# Designing a nanobody against V-type ATP synthase subunit F

Our target is V-type ATP synthase subunit F from Thermocladium: MRVVTIGDDRTVTALKLLGIEGYAVKSPGDAVKLINSFLEDPDVAGIFISSSIMDGIRDYVDKVKERRRTPMLMEFPSLEGAEYKPIDYLKTLRSALGM

Our starting nanobody, numbered sequentially along its chain, is: QVQLQESGGGLVQAGGSLRLSCAASGYSVSDLYSGWYRQAPGKEREFVAAILWEDLTVYADSVKGRFTISRDNAKNTVYLQMNSLKPEDTAVYYCAAIPSDGGDEVYWGQGTQVTVSS

Predicted starting complex, target first:
Amino acid sequence: MRVVTIGDDRTVTALKLLGIEGYAVKSPGDAVKLINSFLEDPDVAGIFISSSIMDGIRDYVDKVKERRRTPMLMEFPSLEGAEYKPIDYLKTLRSALGM
Amino acid sequence: QVQLQESGGGLVQAGGSLRLSCAASGYSVSDLYSGWYRQAPGKEREFVAAILWEDLTVYADSVKGRFTISRDNAKNTVYLQMNSLKPEDTAVYYCAAIPSDGGDEVYWGQGTQVTVSS
């Protein structure tokens, strides 16, 4: 069981250094394609989507949540935004998955 | 292509200080996100500290206030200043880095032993 993140390049690259699996996307369409592939992956327990990406796909995500209980789809703040402290991401991800 | 070489480990008494160095080659440290991990015997490797863009720093709760990560672009080196050391800080410390321009994999040093005696 694993957690994956989807976000902008800077956020995902920093999360990789922090030990968190991540995938950079540049468009809402690419994000949807990637999420669809993870929905078919039984090893994926959670998909965390940065706020910068989520804003463009919120309706799609809401519809997925209506159809499915797993994997967990959650929003997290982009590191590209206002002054963020990345340590909370590591704690939040581990905590949210009951790890 | 990134090569990392740690140094500065050793034996120190509780309450003491050490400064670890991680010399990078193959990349400028200004083009890397860099960090430190540690691994005690029988435990999983754990995050200690990272330095990201514009010198944004991140620390594990267990070391916050005692450890400081920094970088010196001129020496192409990342440092971990460790103060107020405790026996629980005993571990092999590993330097880690990833190219900030969208690197796919984390590069690791070979590790340096830190032993804190009581």

Every structure and every effect on binding here is a computed prediction, not a measurement.

## Round 1

We try Ser34 to Phe, and predicted binding drops. Both side chains, in the binder's CDR1 loop, only graze target Leu17. The ring adds bulk without adding contact, so perhaps it fits poorly. The starting design remains our reference, the one to beat.

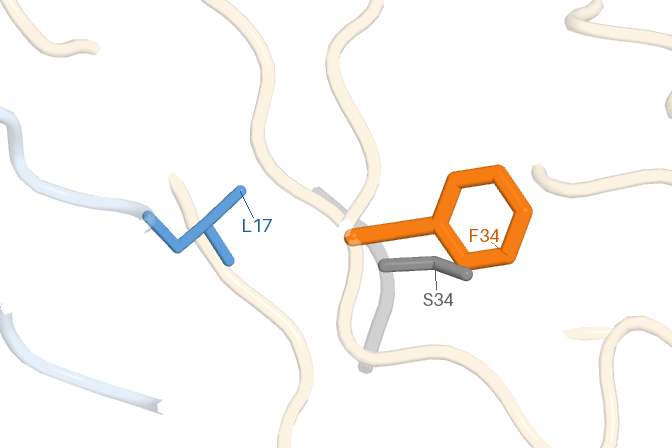
Ser34 to Phe, with the old side chain gray, the new one orange and target Leu17 blue. These views use one predicted model apiece and draw its polar contacts as dashes; a bond that most other predictions lack is treated as absent in the text.

## Round 2

Put simply, swapping Tyr33 to Asn, Val58 to Leu and Asp104 to Ser is predicted to make the binder stick more tightly. Tyr33 rests against target Thr13 and Ala14, whereas the smaller Asn hydrogen-bonds to Thr13. In CDR2, the longer Leu58 keeps target Pro86 and also reaches Leu18. In CDR3, position 104 gives up its salt bridge to target Lys16, while the backbone of binder Ser100 gains a hydrogen bond to Thr13. We can't credit any one swap, and all three enter the reference.

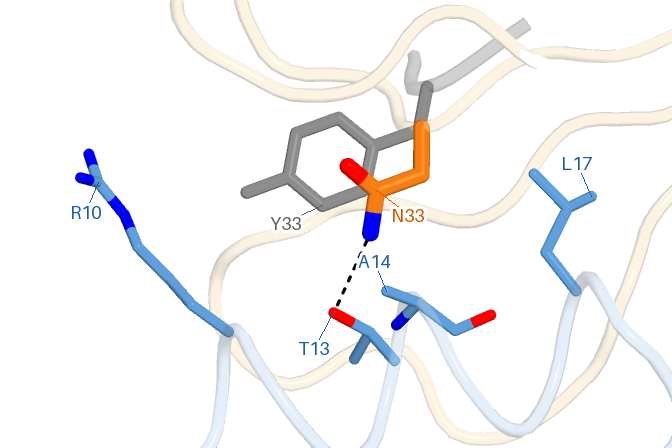
Tyr33 to Asn, beside target Arg10, Thr13, Ala14 and Leu17.

## Round 3

Relative to the reference, Leu58 to Phe probably binds about the same. The ring trades target Leu18 and Pro86 for Tyr89 and Leu90, and binder Leu56 picks up target Tyr84. One set of hydrophobic contacts seems as useful as the other. We keep Leu58.

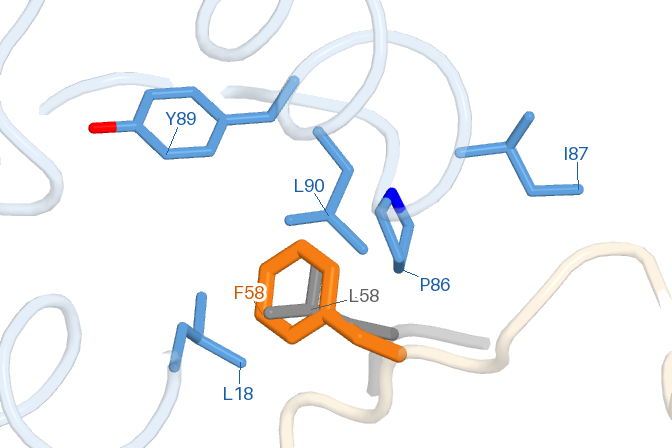
Leu58 to Phe, with target Leu18, Pro86, Ile87, Tyr89 and Leu90.

## Round 4

With Leu56 to Val, Gly102 to Thr and Val106 to Ile, the binder likely ranks far below the reference. Beforehand, Leu56 leans on target Pro86, Val106 meets target Leu17, and Gly102 skims target Asp9 and Thr13. Afterwards, the binder can't be placed reliably, so contacts can't tell us which swap is responsible. We keep none.

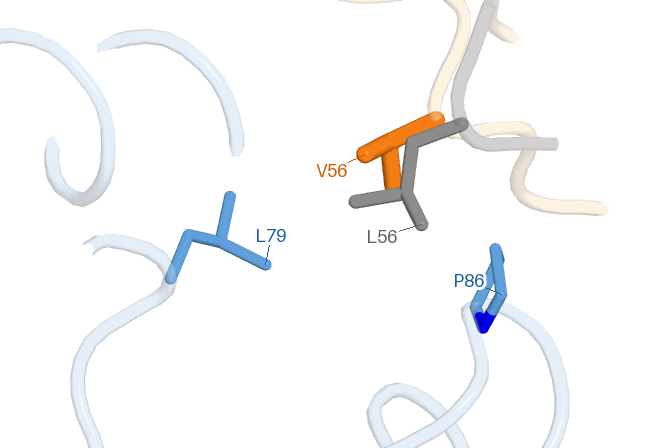
Leu56 to Val, near target Leu79 and Pro86.

## Round 5

We try Tyr59 to Ser, and modelled binding holds roughly steady. This CDR2 tyrosine only brushes target Ile87 and Leu90, so there seems little to lose. Serine makes no lasting contact, and binder Lys64 comes near the like-charged target Lys91. The reference stands.

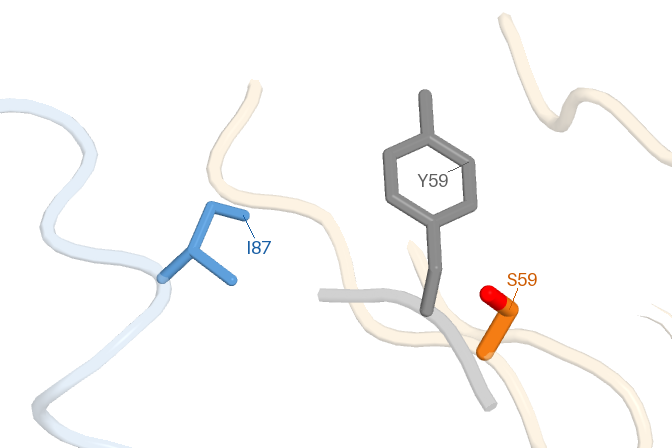
Tyr59 to Ser, beside target Ile87.

## Round 6

Put simply, Glu54 to Ser is expected to make the binder stick more tightly. The CDR2 glutamate hardly reaches target Arg10, and serine has no stable partner, so the benefit may be indirect. Binder Asn33 now settles against target Ala14 and Leu17, and binder Ser100 hydrogen-bonds to Arg10, although binder Trp53 loses target Leu79. Ser54 joins the reference.

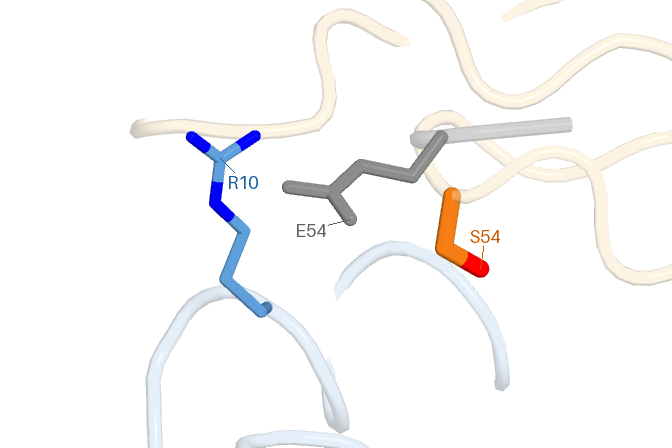
Glu54 to Ser, near target Arg10.

## Round 7

Relative to the reference, a variant with Leu52 to Phe, Trp53 to Glu and Tyr59 to Arg probably binds far worse. In the reference, Leu52 covers target Ala14, Trp53 lies against target Arg10, and Tyr59 has no regular partner. You might expect glutamate to suit that arginine, but no dependable arrangement emerges. Disrupted CDR2 packing is one possible reason, and we drop all three swaps.

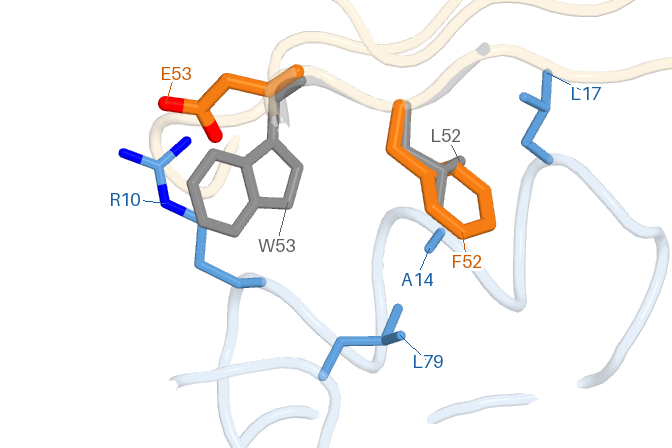
Leu52 to Phe and Trp53 to Glu, overlaid on the earlier pose, with target Arg10, Ala14, Leu17 and Leu79.

## Round 8

With Asp101 to Glu, the binder likely ranks above the reference. The CDR3 aspartate sits near target Asp9, negative beside negative. Glutamate instead lies along target Arg10 and forms a salt bridge with it, while binder Ser100 loses its hydrogen bond to that arginine. One extra carbon apparently lets the same charge reach a better partner. We carry Glu101 forward.

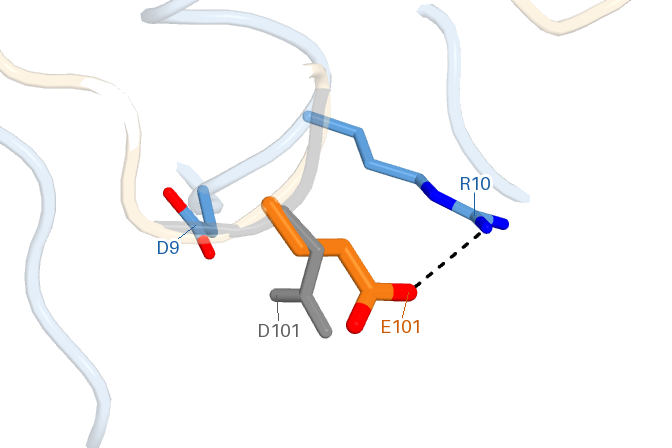
Asp101 to Glu, with target Asp9 and Arg10.

## Round 9

We try Gly103 to Gln, and computed binding falls. The glycine lightly touches target Thr13 and Lys16. Glutamine just brushes target Ala24, and binder Asn33 loses target Leu17. Perhaps CDR3 needs glycine's flexibility here, and Gly103 stays.

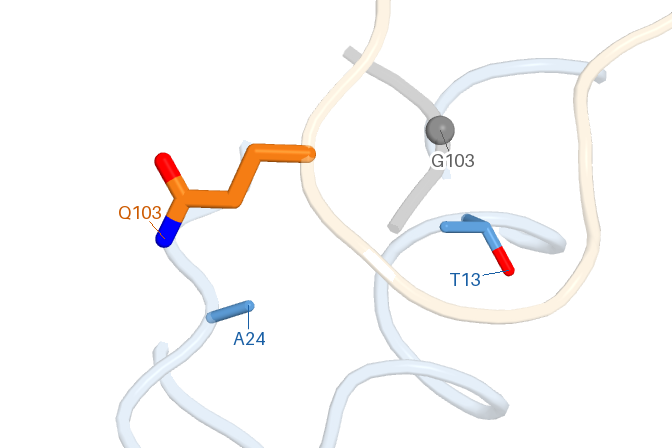
Gly103 to Gln, near target Thr13 and Ala24.

## Round 10

Put simply, Asn33 to Thr is predicted to make the binder stick far less tightly. Asparagine hydrogen-bonds to target Thr13 while nestling against Ala14 and Leu17. With threonine, the binder's placement becomes uncertain. Threonine is polar too, but its shorter, branched shape may not reproduce that fit. We keep Asn33.

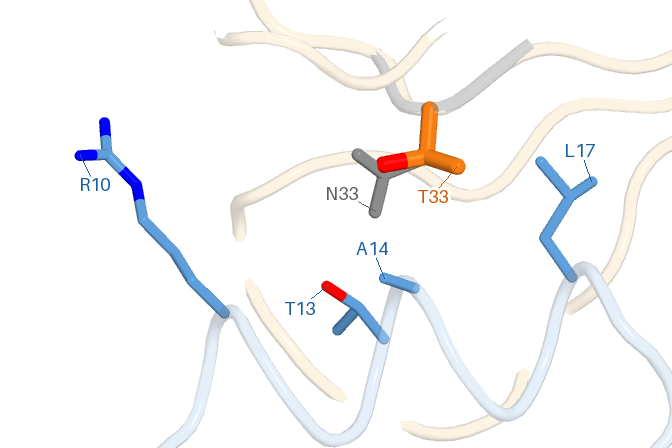
Asn33 to Thr, overlaid on the earlier pose, with target Arg10, Thr13, Ala14 and Leu17.

## Round 11

Relative to the reference, Ile98 to Gln probably binds much worse. This CDR3 isoleucine presses against Thr13, Lys16 and Leu17 on the target helix. Glutamine keeps Thr13 and Leu17, and even hydrogen-bonds to the Thr13 backbone. But binder Asn33 and Ser100 lose their bonds to Thr13, Asn33 loses Leu17, and binder Glu101 approaches the like-charged target Asp9. The new bond seems to come at its neighbours' expense, and Ile98 stays.

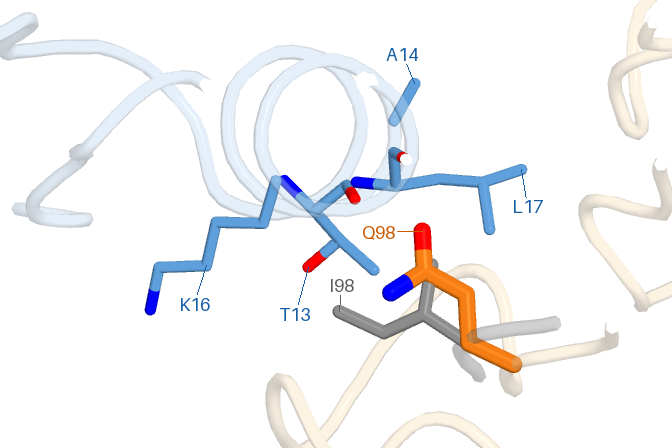
Ile98 to Gln, against target Thr13, Ala14, Lys16 and Leu17.

## Round 12

With Asn33 to Asp, the binder likely ranks far below the reference. Asparagine's fit against target Thr13, Ala14 and Leu17 gives way to an uncertain complex. Aspartate has almost the same shape, so we suspect the chemistry: it lacks the amide's hydrogen-bond donor and brings a charge to a largely nonpolar patch. The reference is unchanged.

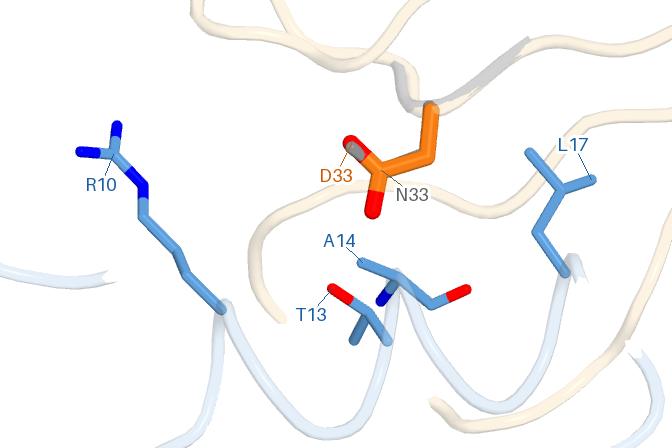
Asn33 to Asp, overlaid on the earlier pose, with target Arg10, Thr13, Ala14 and Leu17.

## Round 13

We try Ser104 to Asp, restoring the starting residue, and predicted binding stays about level. Both residues hydrogen-bond to target Lys16 through their backbone, and aspartate adds a salt bridge. The cost of taking those charges away from water may cancel their attraction. We keep Ser104.

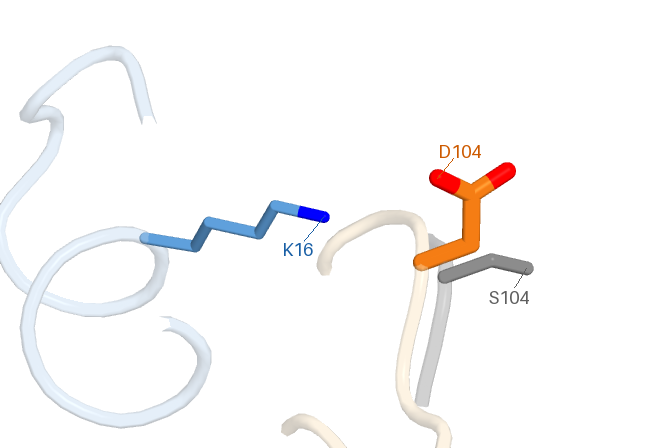
Ser104 to Asp, beside target Lys16.

## Round 14

Put simply, swapping Asn33 to Tyr, Ser34 to Asp and Ile98 to Leu is expected to loosen the binder's grip greatly. In the reference, Asn33 and Ile98 both engage target Thr13 and Leu17, with binder Ser34 at the edge of Leu17. The variant has no trustworthy placement. The starting design accommodates Tyr33, but we can't separate these swaps, and none is kept.

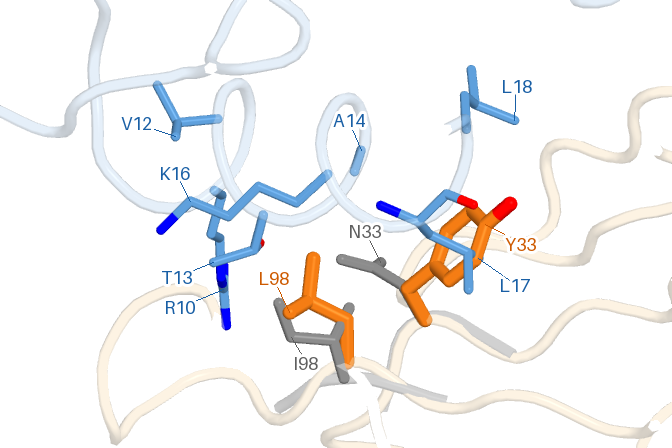
Asn33 to Tyr and Ile98 to Leu, overlaid on the earlier pose, with target residues including Thr13, Ala14, Lys16 and Leu17.

## Round 15

Relative to the reference, a variant with Ile98 to Gln, Pro99 to Ile and Ser100 to Tyr probably binds far worse. All three original residues meet target Thr13: Ile98 by packing, Pro99 faintly, and Ser100 through a backbone hydrogen bond. The new contacts are too uncertain to read. Gln98 is costly alone, so it may be enough to explain this. The reference stands.

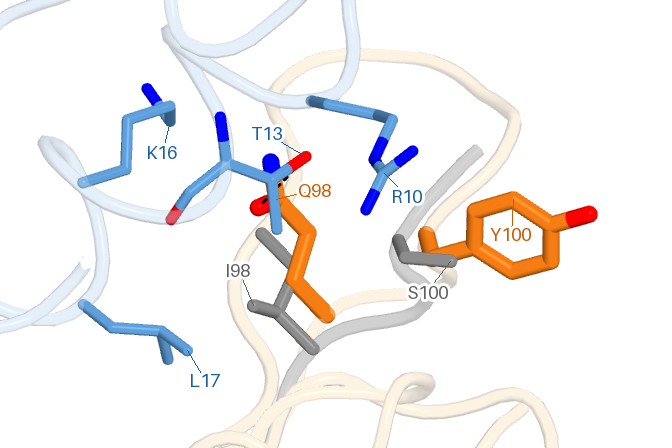
Ile98 to Gln and Ser100 to Tyr, with target Arg10, Thr13, Lys16 and Leu17.

## Round 16

With Asn33 to Phe, the binder likely ranks far below the reference. The ring touches target Thr13 and Ala14, but lacks the hydrogen bond and the contact with Leu17. Binder Ser100 also loses its bond to Thr13, and binder Glu101 lets go of target Arg10. A bulky CDR1 residue may be displacing CDR3. Asn33 stays.

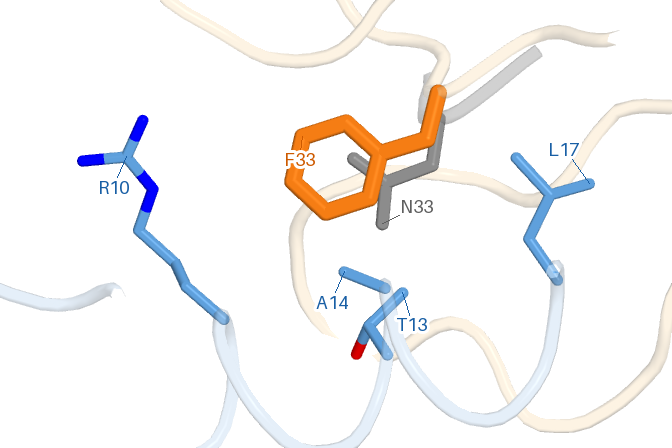
Asn33 to Phe, beside target Arg10, Thr13, Ala14 and Leu17.

## Round 17

We try Ser34 to Asp, Gly35 to Asn and Gly102 to Leu, and modelled binding drops sharply. Ser34 and Gly35 skim target Leu17, while the Gly102 backbone hydrogen-bonds to target Asp9. The variant finds no convincing position. Every swap enlarges a small residue, so crowding is plausible, though we can't say where. We keep none.

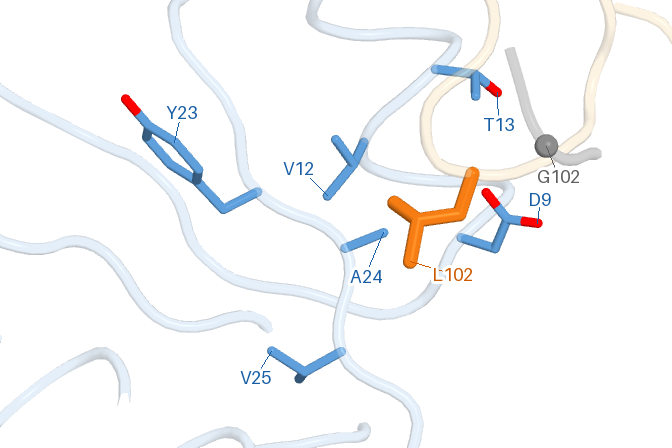
Gly102 to Leu, overlaid on the earlier pose, with target residues including Asp9, Val12, Thr13 and Ala24.

## What this target wants

Our best design is the one from round 8: QVQLQESGGGLVQAGGSLRLSCAASGYSVSDLNSGWYRQAPGKEREFVAAILWSDLTLYADSVKGRFTISRDNAKNTVYLQMNSLKPEDTAVYYCAAIPSEGGSEVYWGQGTQVTVSS

It carries Tyr33 to Asn, Glu54 to Ser, Val58 to Leu, Asp101 to Glu and Asp104 to Ser. It is predicted to bind far better than the start, with a confidently modelled interface.

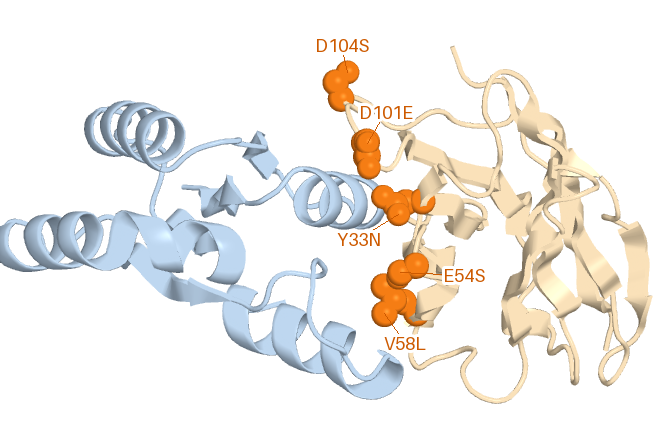
The final complex, with the target pale blue, the binder pale orange and side chains that differ from the start as orange spheres.

The predictions favor a binder that covers the target helix from Asp9 to Leu18. At the centre, they favor a small neutral amide at binder position 33 and hydrophobic isoleucine at 98, both meeting target Thr13 and Leu17. At 101, they favor an acid long enough to reach target Arg10. The backbones of binder Ser100, Gly102 and Ser104 add hydrogen bonds to target Thr13, Asp9 and Lys16, respectively.

Around this centre, binder Tyr37 bonds to the backbone of target Leu17, and binder Phe47, Leu52, Trp53, Leu56, Leu58 and Val106 supply packing. There is some latitude, with Phe tolerated at 58, Ser at 59 and Asp at 104.

The predictions discourage Thr, Asp or Phe at binder position 33, Gln at 98, and added bulk at 34 or 103. An extra hydrogen bond or salt bridge doesn't by itself improve predicted binding, so always check what happens to the contacts around it.